Client: This site on an MGMT family protein from Glycomycetaceae mixes acidic side chains with hydrophobic patches, across both helices and loops. How does a nanobody cover the greasy parts while giving the charges suitable partners?

The target sequence: MQEHEWSEQVEEVLNRLPEGTWTSYGELAELVGTGPRQVARFLAQGYGVANAFRVLRSNGTVSDGFRWSNPTYPDVHDALRCAGIRLSTNRVADSAQRLDAEELRELLKPDFEAHS

The starting nanobody: QVQLVESGGGLVQTGGSLRLSCAASGRTFSIDVMGWFRQAPGKEREFVSSINLKWNLKFYANSVKGRFTISRDNAKNTVYLQMNSLKAEDTAVYYCAATENGSIRLRSPEEADYWGQGTQVTVSS

The predicted pose of the binder on its target:
Amino acid sequence: MQEHEWSEQVEEVLNRLPEGTWTSYGELAELVGTGPRQVARFLAQGYGVANAFRVLRSNGTVSDGFRWSNPTYPDVHDALRCAGIRLSTNRVADSAQRLDAEELRELLKPDFEAHS
Amino acid sequence: QVQLVESGGGLVQTGGSLRLSCAASGRTFSIDVMGWFRQAPGKEREFVSSINLKWNLKFYANSVKGRFTISRDNAKNTVYLQMNSLKAEDTAVYYCAATENGSIRLRSPEEADYWGQGTQVTVSS
């Protein structure tokens, strides 16, 4: 059984991702004090985790193991574009839009503006 | 074009406080991030702090965390740097900087599209 404290932090920070941003498994793991593989396993098993599709490999690619929980959802690359994330012709997300662990921590502070 | 005007620099004792202001004017709707850099004599210009204006997303250099706070005036294109617990090592010319469209952060001088003229901060014992 995973520690519910860090999984709740992951859910909260992903709920607060600003439009046009993404993050990586490694950055989430650094934020909450666990390993990237533990974060990936949690996201693959969690139901209704907001913005889970916006968690990518550090190089900006969708994880090979990514699956939607609902099979009627669109192609993940189309969903990323609709979320305002720029993709190269090779489907690599723009690194300028990635939030690192320190920036993710800012999303959890009370003065953060969750919408724009 | 965008103009940045700093104010609030001066002489202060160790342990004291100063508040810097940076007002942006001109074509400011395109500014995504504003921030502060500093340059001490004989050193390279270094990052101090930045704020993303859309989400109030803030970042700080390790040397100033817990002592400096960046904020902005919601009604104006003005950003503030509150500097507390000042040390001699904080002595520098402080520059306001800004960058345009598509940026979520400003961390290095090369990323800045606009610079202010600089304001001197001197921390004395």

Consultant: Every structure and binding effect here is predicted, and none is measured. Numbering runs sequentially along each chain, without an antibody scheme. At the start, the binder's CDR2 lies against target P18, E19 and the stretch from E103 to E113, while CDR3 reaches target T21, R86, Q97 to L99, and E103. Each trial swaps binder residues in the running best and is compared with it.

Client: Binder R107, in CDR3, only grazes target D100. Is predicted binding lower or higher after R107H?

Consultant: Higher, so the swap joins the running best. H107 has no steady target contact, though binder I104 now packs against target P18. The benefit may be indirect, through the shape of the loop.

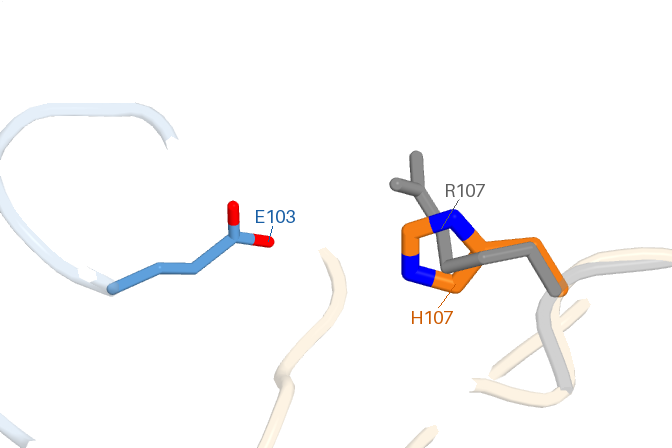
R107H near target E103, with the old binder laid onto the new pose; in close-ups the old side chain is gray, the new one orange and target residues blue. In every panel, a dashed line is a polar contact in that particular model; the text goes by what most predictions agree on, which may be fewer bonds.

Client: Binder F59, in CDR2, rests on target L99 and E103. What's the predicted verdict on F59Y?

Consultant: Unfavorable: weaker binding, and we keep phenylalanine. The variant has no reliable pose, so I cannot say what the added hydroxyl meets or why it costs anything here.

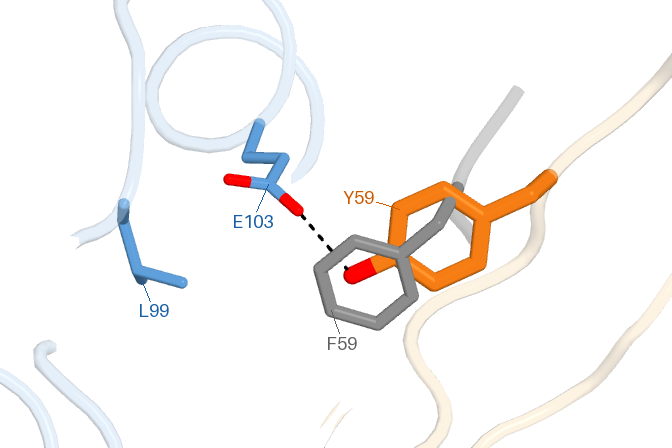
F59Y with target L99 and E103.

Client: Take W55D/F59N/I104L. Binder W55 packs on target P18, F112 and H115 and shares a backbone hydrogen bond with E113. F59 covers target L99 and E103, and I104 touches P18 and T21. Should the target be bound less tightly?

Consultant: Yes, far less tightly in the prediction, with no dependable pose. Replacing two aromatic rings with small polar groups probably strips away hydrophobic cover, though the swaps cannot be judged separately.

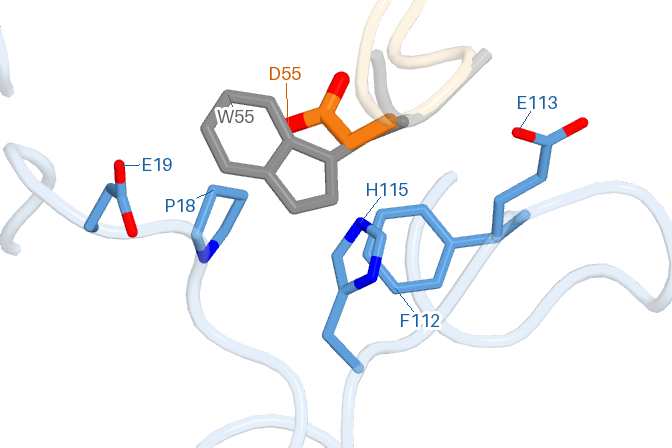
W55D laid onto the earlier pose, with target P18, E19, F112, E113 and H115.

Client: Binder K58, in CDR2, forms a salt bridge with target D111. Does the prediction for K58H favor binding or disfavor it?

Consultant: It favors it greatly, and H58 is carried forward. It packs against target E106 and hydrogen-bonds to it through both backbone and side chain. Binder R105 gains packing on target A96, while W55 and N56 lose hydrogen bonds to the target's backbone and K65 stops packing on target E102. A compact polar ring gripping a helix seems worth more than a flexible lysine reaching for D111.

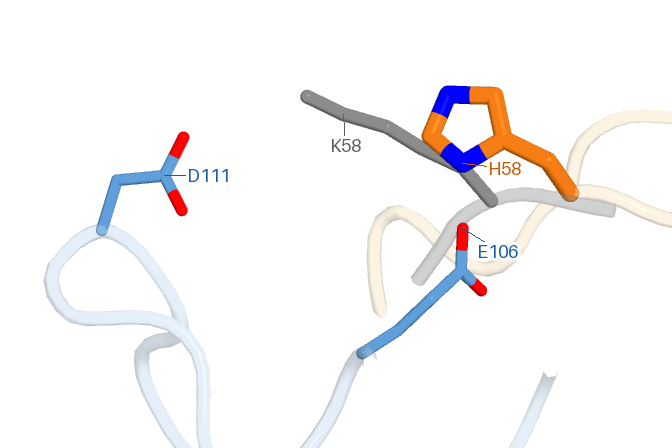
K58H with target E106 and D111.

Client: Binder K54 skims target E19 and H115, L57 packs on E106, and R105 on A96. Is modelled binding lower or higher after K54Y/L57M/R105K?

Consultant: Lower, so none is kept. Y54 packs on and hydrogen-bonds to target H115, and M57 spreads over L99, E106, L107 and F112. K105 bonds to the backbone of target A96 and R98 and forms a salt bridge with E103. Binder F59 loses target L99, but the contacts mostly look richer and do not explain the drop.

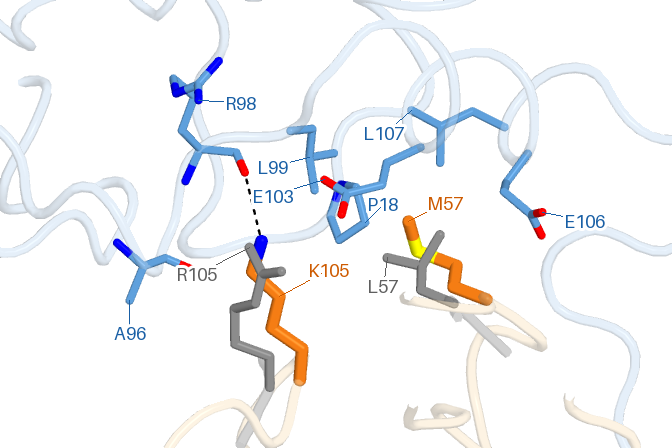
L57M and R105K with target P18, A96, R98, L99, E103, E106 and L107.

Client: What's the computed verdict on H58K/T99I/N101G? Binder H58 holds target E106, while T99 and N101, in CDR3, have no steady target contact.

Consultant: Unfavorable: much weaker binding, and the running best stands. The pose shifts, K58 returns to target D111, and binder I99 and G101 remain out of contact. Losing the hold on E106 is a likely cause, although the CDR3 swaps may contribute.

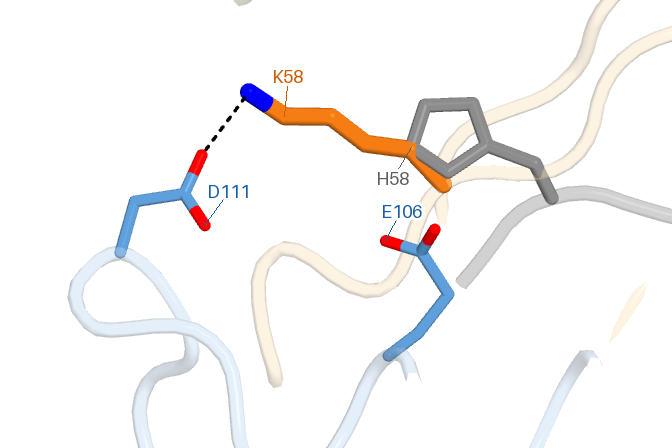
H58K with target E106 and D111.

Client: Binder K54 brushes target E19 and H115, W55 lies on P18, E19 and F112, and F59 on L99 and E103. Is the target expected to be bound less tightly after K54L/W55F/F59E?

Consultant: Yes, much less tightly, and the pose becomes uncertain. A glutamate at 59 could repel target E103, and phenylalanine covers less surface than tryptophan, but neither effect is isolated.

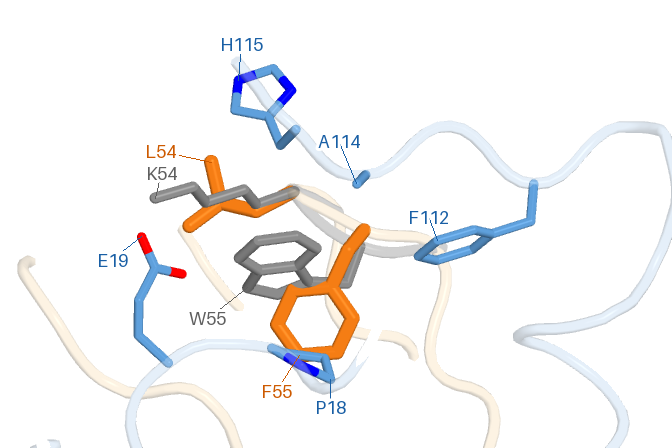
W55F and K54L laid onto the earlier pose, with target P18, E19, F112, A114 and H115.

Client: Consider F59Y again, now with H58 beside it. F59 still touches target L99 and E103. Does the swap favor predicted binding or disfavor it?

Consultant: Neither, it seems, so F59 stays. In a shifted pose, Y59 hydrogen-bonds to target E103 but leaves L99. Binder R105 trades packing on target A96 for bonds to the backbone of A96 and R98, and framework K65 loses a salt bridge with target D100. Gains and losses may cancel. The same swap was harmful earlier, so its surroundings appear to matter.

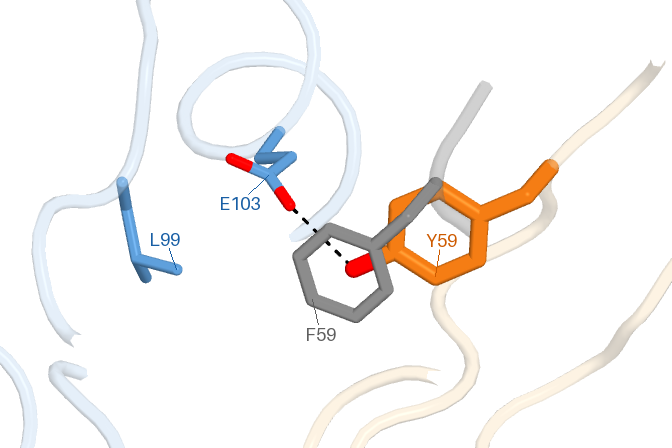
F59Y beside target L99 and E103.

Client: Binder T99 makes no lasting contact with the target. Is computed binding lower or higher after T99V?

Consultant: Lower, so threonine stays. V99 makes no lasting contact either, leaving the loss unexplained. Perhaps the threonine hydroxyl supports the base of CDR3, a job that neither valine nor the earlier isoleucine could do.

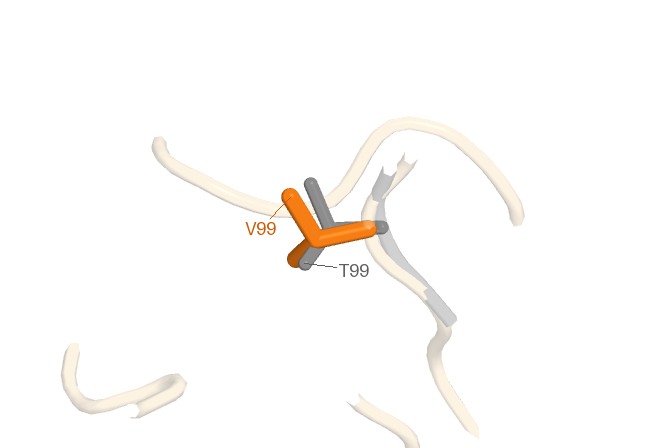
T99V, with no target residue close enough to draw.

Client: Binder K54 sits at the fringe of target E19 and H115. What's the modelled verdict on K54A?

Consultant: Unfavorable: weaker binding, and K54 remains. A54 only just reaches target H115 and S116. Lysine may offer a loose attraction to this acidic surface, which alanine would lack, as would the tyrosine and leucine tried before.

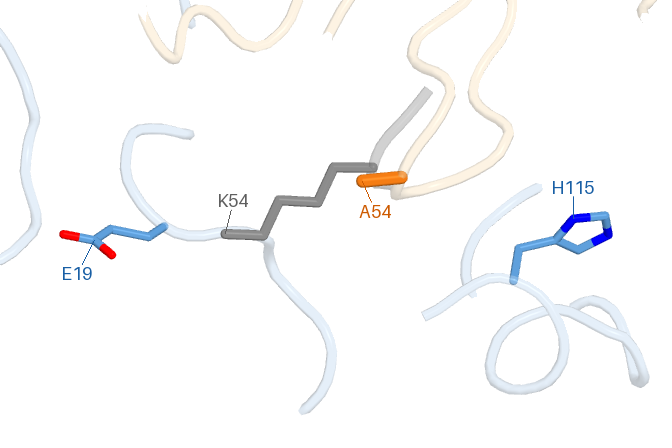
K54A with target E19 and H115.

Client: Binder F59 lies against target L99 and E103. In CDR3, S103 has no steady partner and I104 packs on target T21. Should the target be bound less tightly after F59Y/S103P/I104S?

Consultant: No, far more tightly by prediction, and all three enter the running best. The pose shifts: Y59 hydrogen-bonds to target E103, binder P103 packs on target A96 and Q97, and S104 has no steady contact. Binder W55 gains target T21 and L99, and N56 gains F112. Proline may stiffen CDR3 while the smaller serine makes room for W55. F59Y alone was neutral, so the CDR3 pair seems to matter, but I cannot divide the credit.

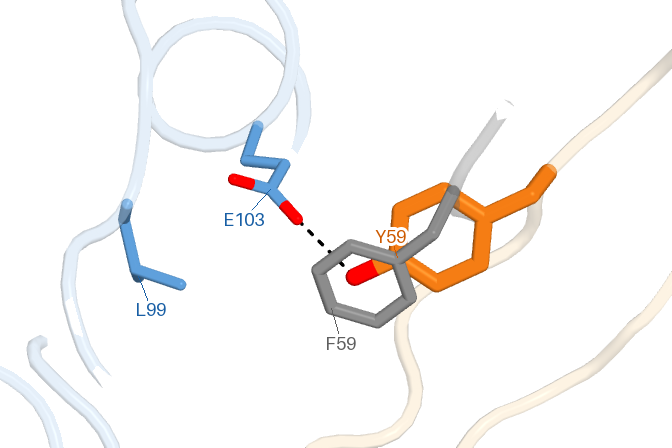
F59Y with target L99 and E103.

Client: Binder L53 grazes target H115, L57 packs on L99, E103 and E106, and Y59 bonds to E103. Does L53S/L57H/Y59L favor binding or disfavor it in the model?

Consultant: It disfavors it heavily, leaving no trustworthy pose, and we drop it. Leucine at 59 cannot offer tyrosine's hydrogen bond, and histidine at 57 may fit poorly against target L99.

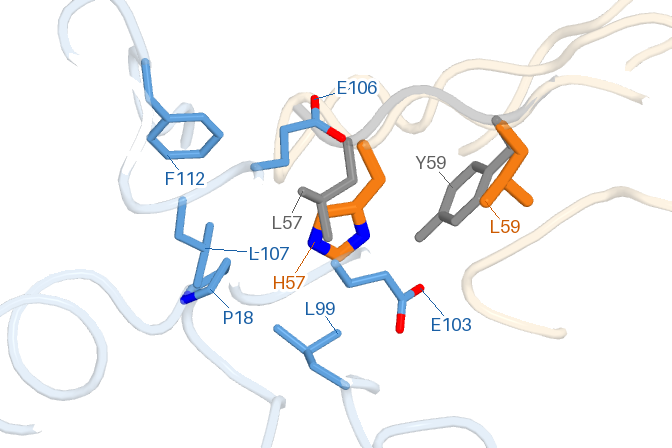
L57H and Y59L laid onto the earlier pose, with target P18, L99, E103, E106, L107 and F112.

Client: Binder N56 touches target F112 and H115 and bonds to the E113 backbone. L57 covers target L99, E103 and E106. R105 bonds to the backbone of target A96 and R98 and pairs with E103. Is predicted binding lower or higher after N56V/L57N/R105Y?

Consultant: Much lower, with no settled pose. The set removes a hydrogen-bonding amide, a hydrophobic contact and a positive charge at once, and any of these could be responsible.

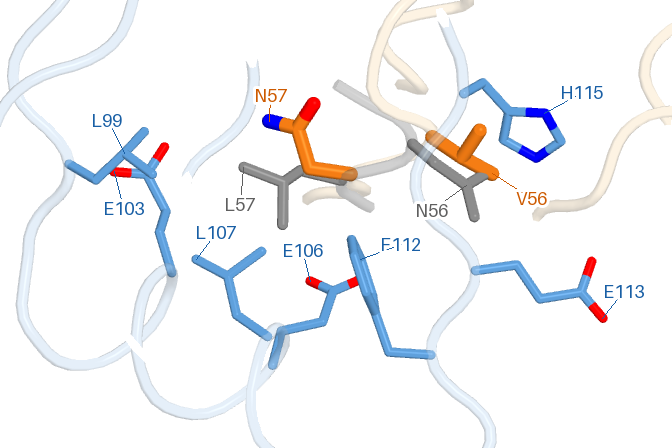
L57N and N56V laid onto the earlier pose, with target L99, E103, E106, L107, F112, E113 and H115.

Client: Binder N101 has no steady partner on the target. What's the predicted verdict on N101G by itself?

Consultant: Indifferent: no real change, and N101 stays. Glycine finds no partner either, so this side chain seems dispensable. That hints that N101G was not the trouble in H58K/T99I/N101G, though the background differed.

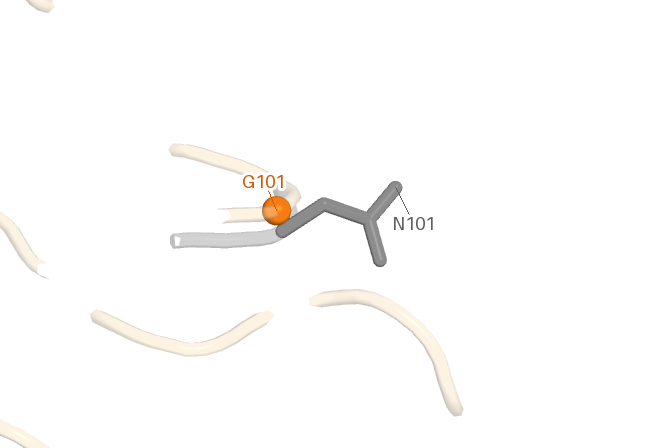
N101G, with no target residue near enough to show.

Client: Binder L57, Y59 and R105 all meet target E103, with L57 also on L99 and E106, and R105 on the A96 and R98 backbone. Is the target expected to be bound less tightly after L57I/Y59V/R105N?

Consultant: Yes, far less tightly, and no convincing pose emerges. Target E103 would lose both its hydroxyl partner and its counter-charge, which plausibly matters more than the change of shape at 57.

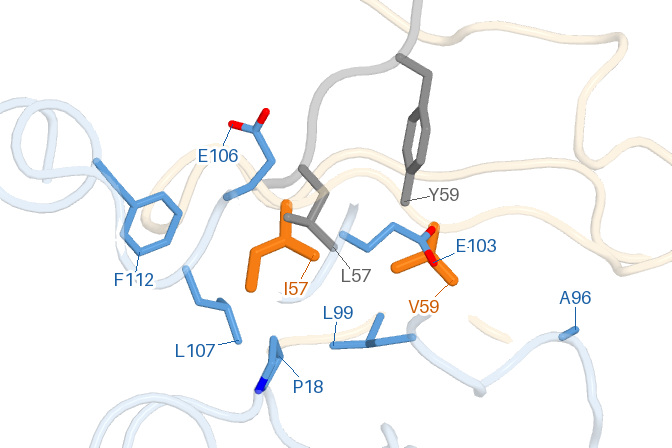
L57I and Y59V with target P18, A96, L99, E103, E106, L107 and F112.

Client: Binder P103 rests on target A96 and Q97, while L57 and R105 keep the contacts just described. Does L57S/P103S/R105E favor computed binding or disfavor it?

Consultant: It strongly disfavors it, and the pose is unresolved. Glutamate at 105 would put a negative charge beside target E103, and the two serines give up nonpolar packing. The damage may well be shared.

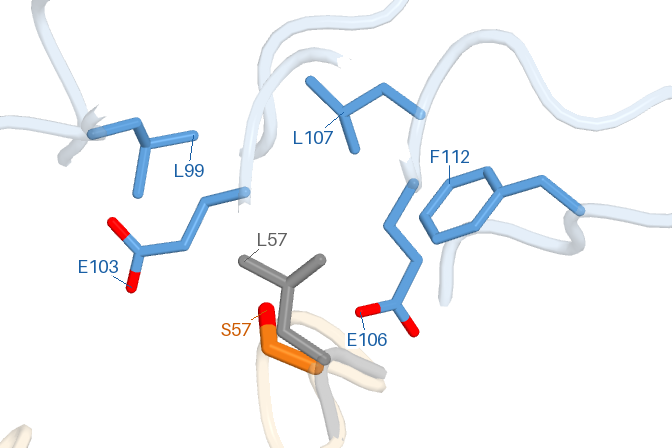
L57S laid onto the earlier pose, with target L99, E103, E106, L107 and F112.

Client: Binder H58 hydrogen-bonds to target E106 through its backbone and ring. Is modelled binding lower or higher after H58I?

Consultant: Much lower, with no credible pose, so histidine stays. This lone swap shows how much rests on position 58. Isoleucine has no side-chain donor for target E106, and lysine went to D111 instead, so histidine seems to combine suitable polarity and reach.

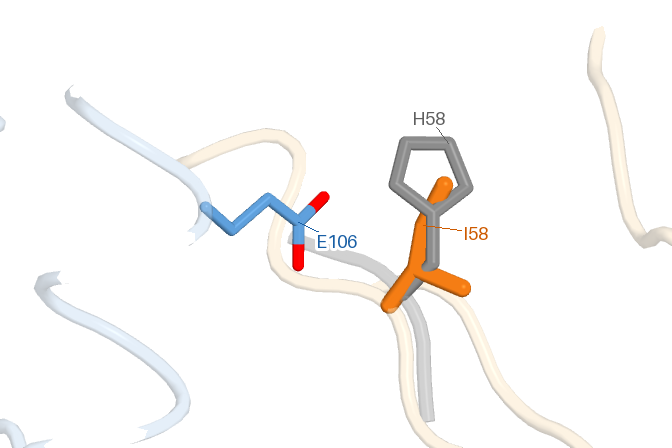
H58I laid onto the earlier pose, with target E106.

Client: Binder L53 just reaches target H115, N56 contacts F112, E113 and H115, and R105 ties together A96, R98 and E103. What's the computed verdict on L53Y/N56S/R105L?

Consultant: Unfavorable: far weaker binding, without a reliable pose, and the running best is unchanged. Leucine cannot reproduce arginine's salt bridge or side-chain hydrogen bonds, though the two CDR2 swaps may also hurt.

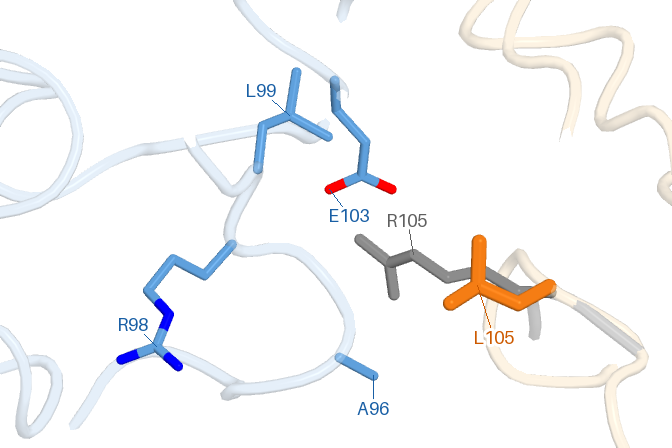
R105L laid onto the earlier pose, with target A96, R98, L99 and E103.

Client: Which design is best overall, and what does this target want?

Consultant: The best carries K58H/F59Y/S103P/I104S/R107H. It is predicted to bind far better than the start, with a confidently modelled interface.

Its sequence: QVQLVESGGGLVQTGGSLRLSCAASGRTFSIDVMGWFRQAPGKEREFVSSINLKWNLHYYANSVKGRFTISRDNAKNTVYLQMNSLKAEDTAVYYCAATENGPSRLHSPEEADYWGQGTQVTVSS

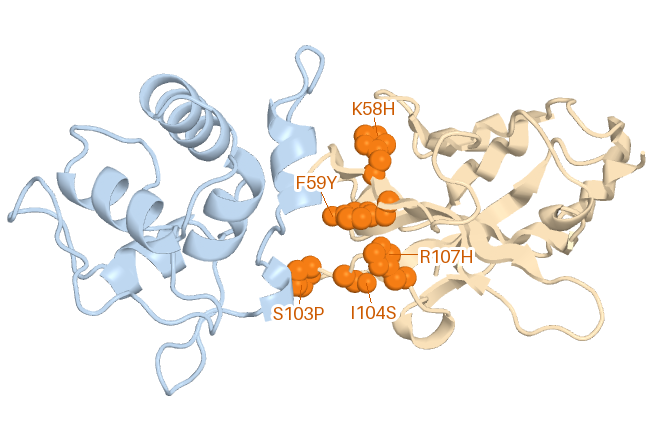
The final complex, with the target pale blue, the binder pale orange and side chains that differ from the start as orange spheres.

Consultant: The predictions favor polar partners for the target's helical glutamates, set beside hydrophobic cover. The clearest case is histidine at binder 58, facing target E106. Target E103 takes a salt bridge from binder R105, which also bonds to the target's backbone, and a hydrogen bond from Y59, though tyrosine came out ahead only alongside P103 and S104.

The nonpolar cover comes from binder W55 on target P18, T21 and L99, from L57 on L99, E103 and E106, and from P103 on A96 and Q97. Binder N56 supplies an amide for the target's E113 backbone. These positions, like 105, changed only in groups, so their individual needs are less certain.

The predictions also favor keeping binder K54, T99 and H107 despite their scant contact. They argue against isoleucine or lysine at 58, and against swap sets that shrink the hydrophobic side chains of CDR2, remove R105 or place acids near target E103.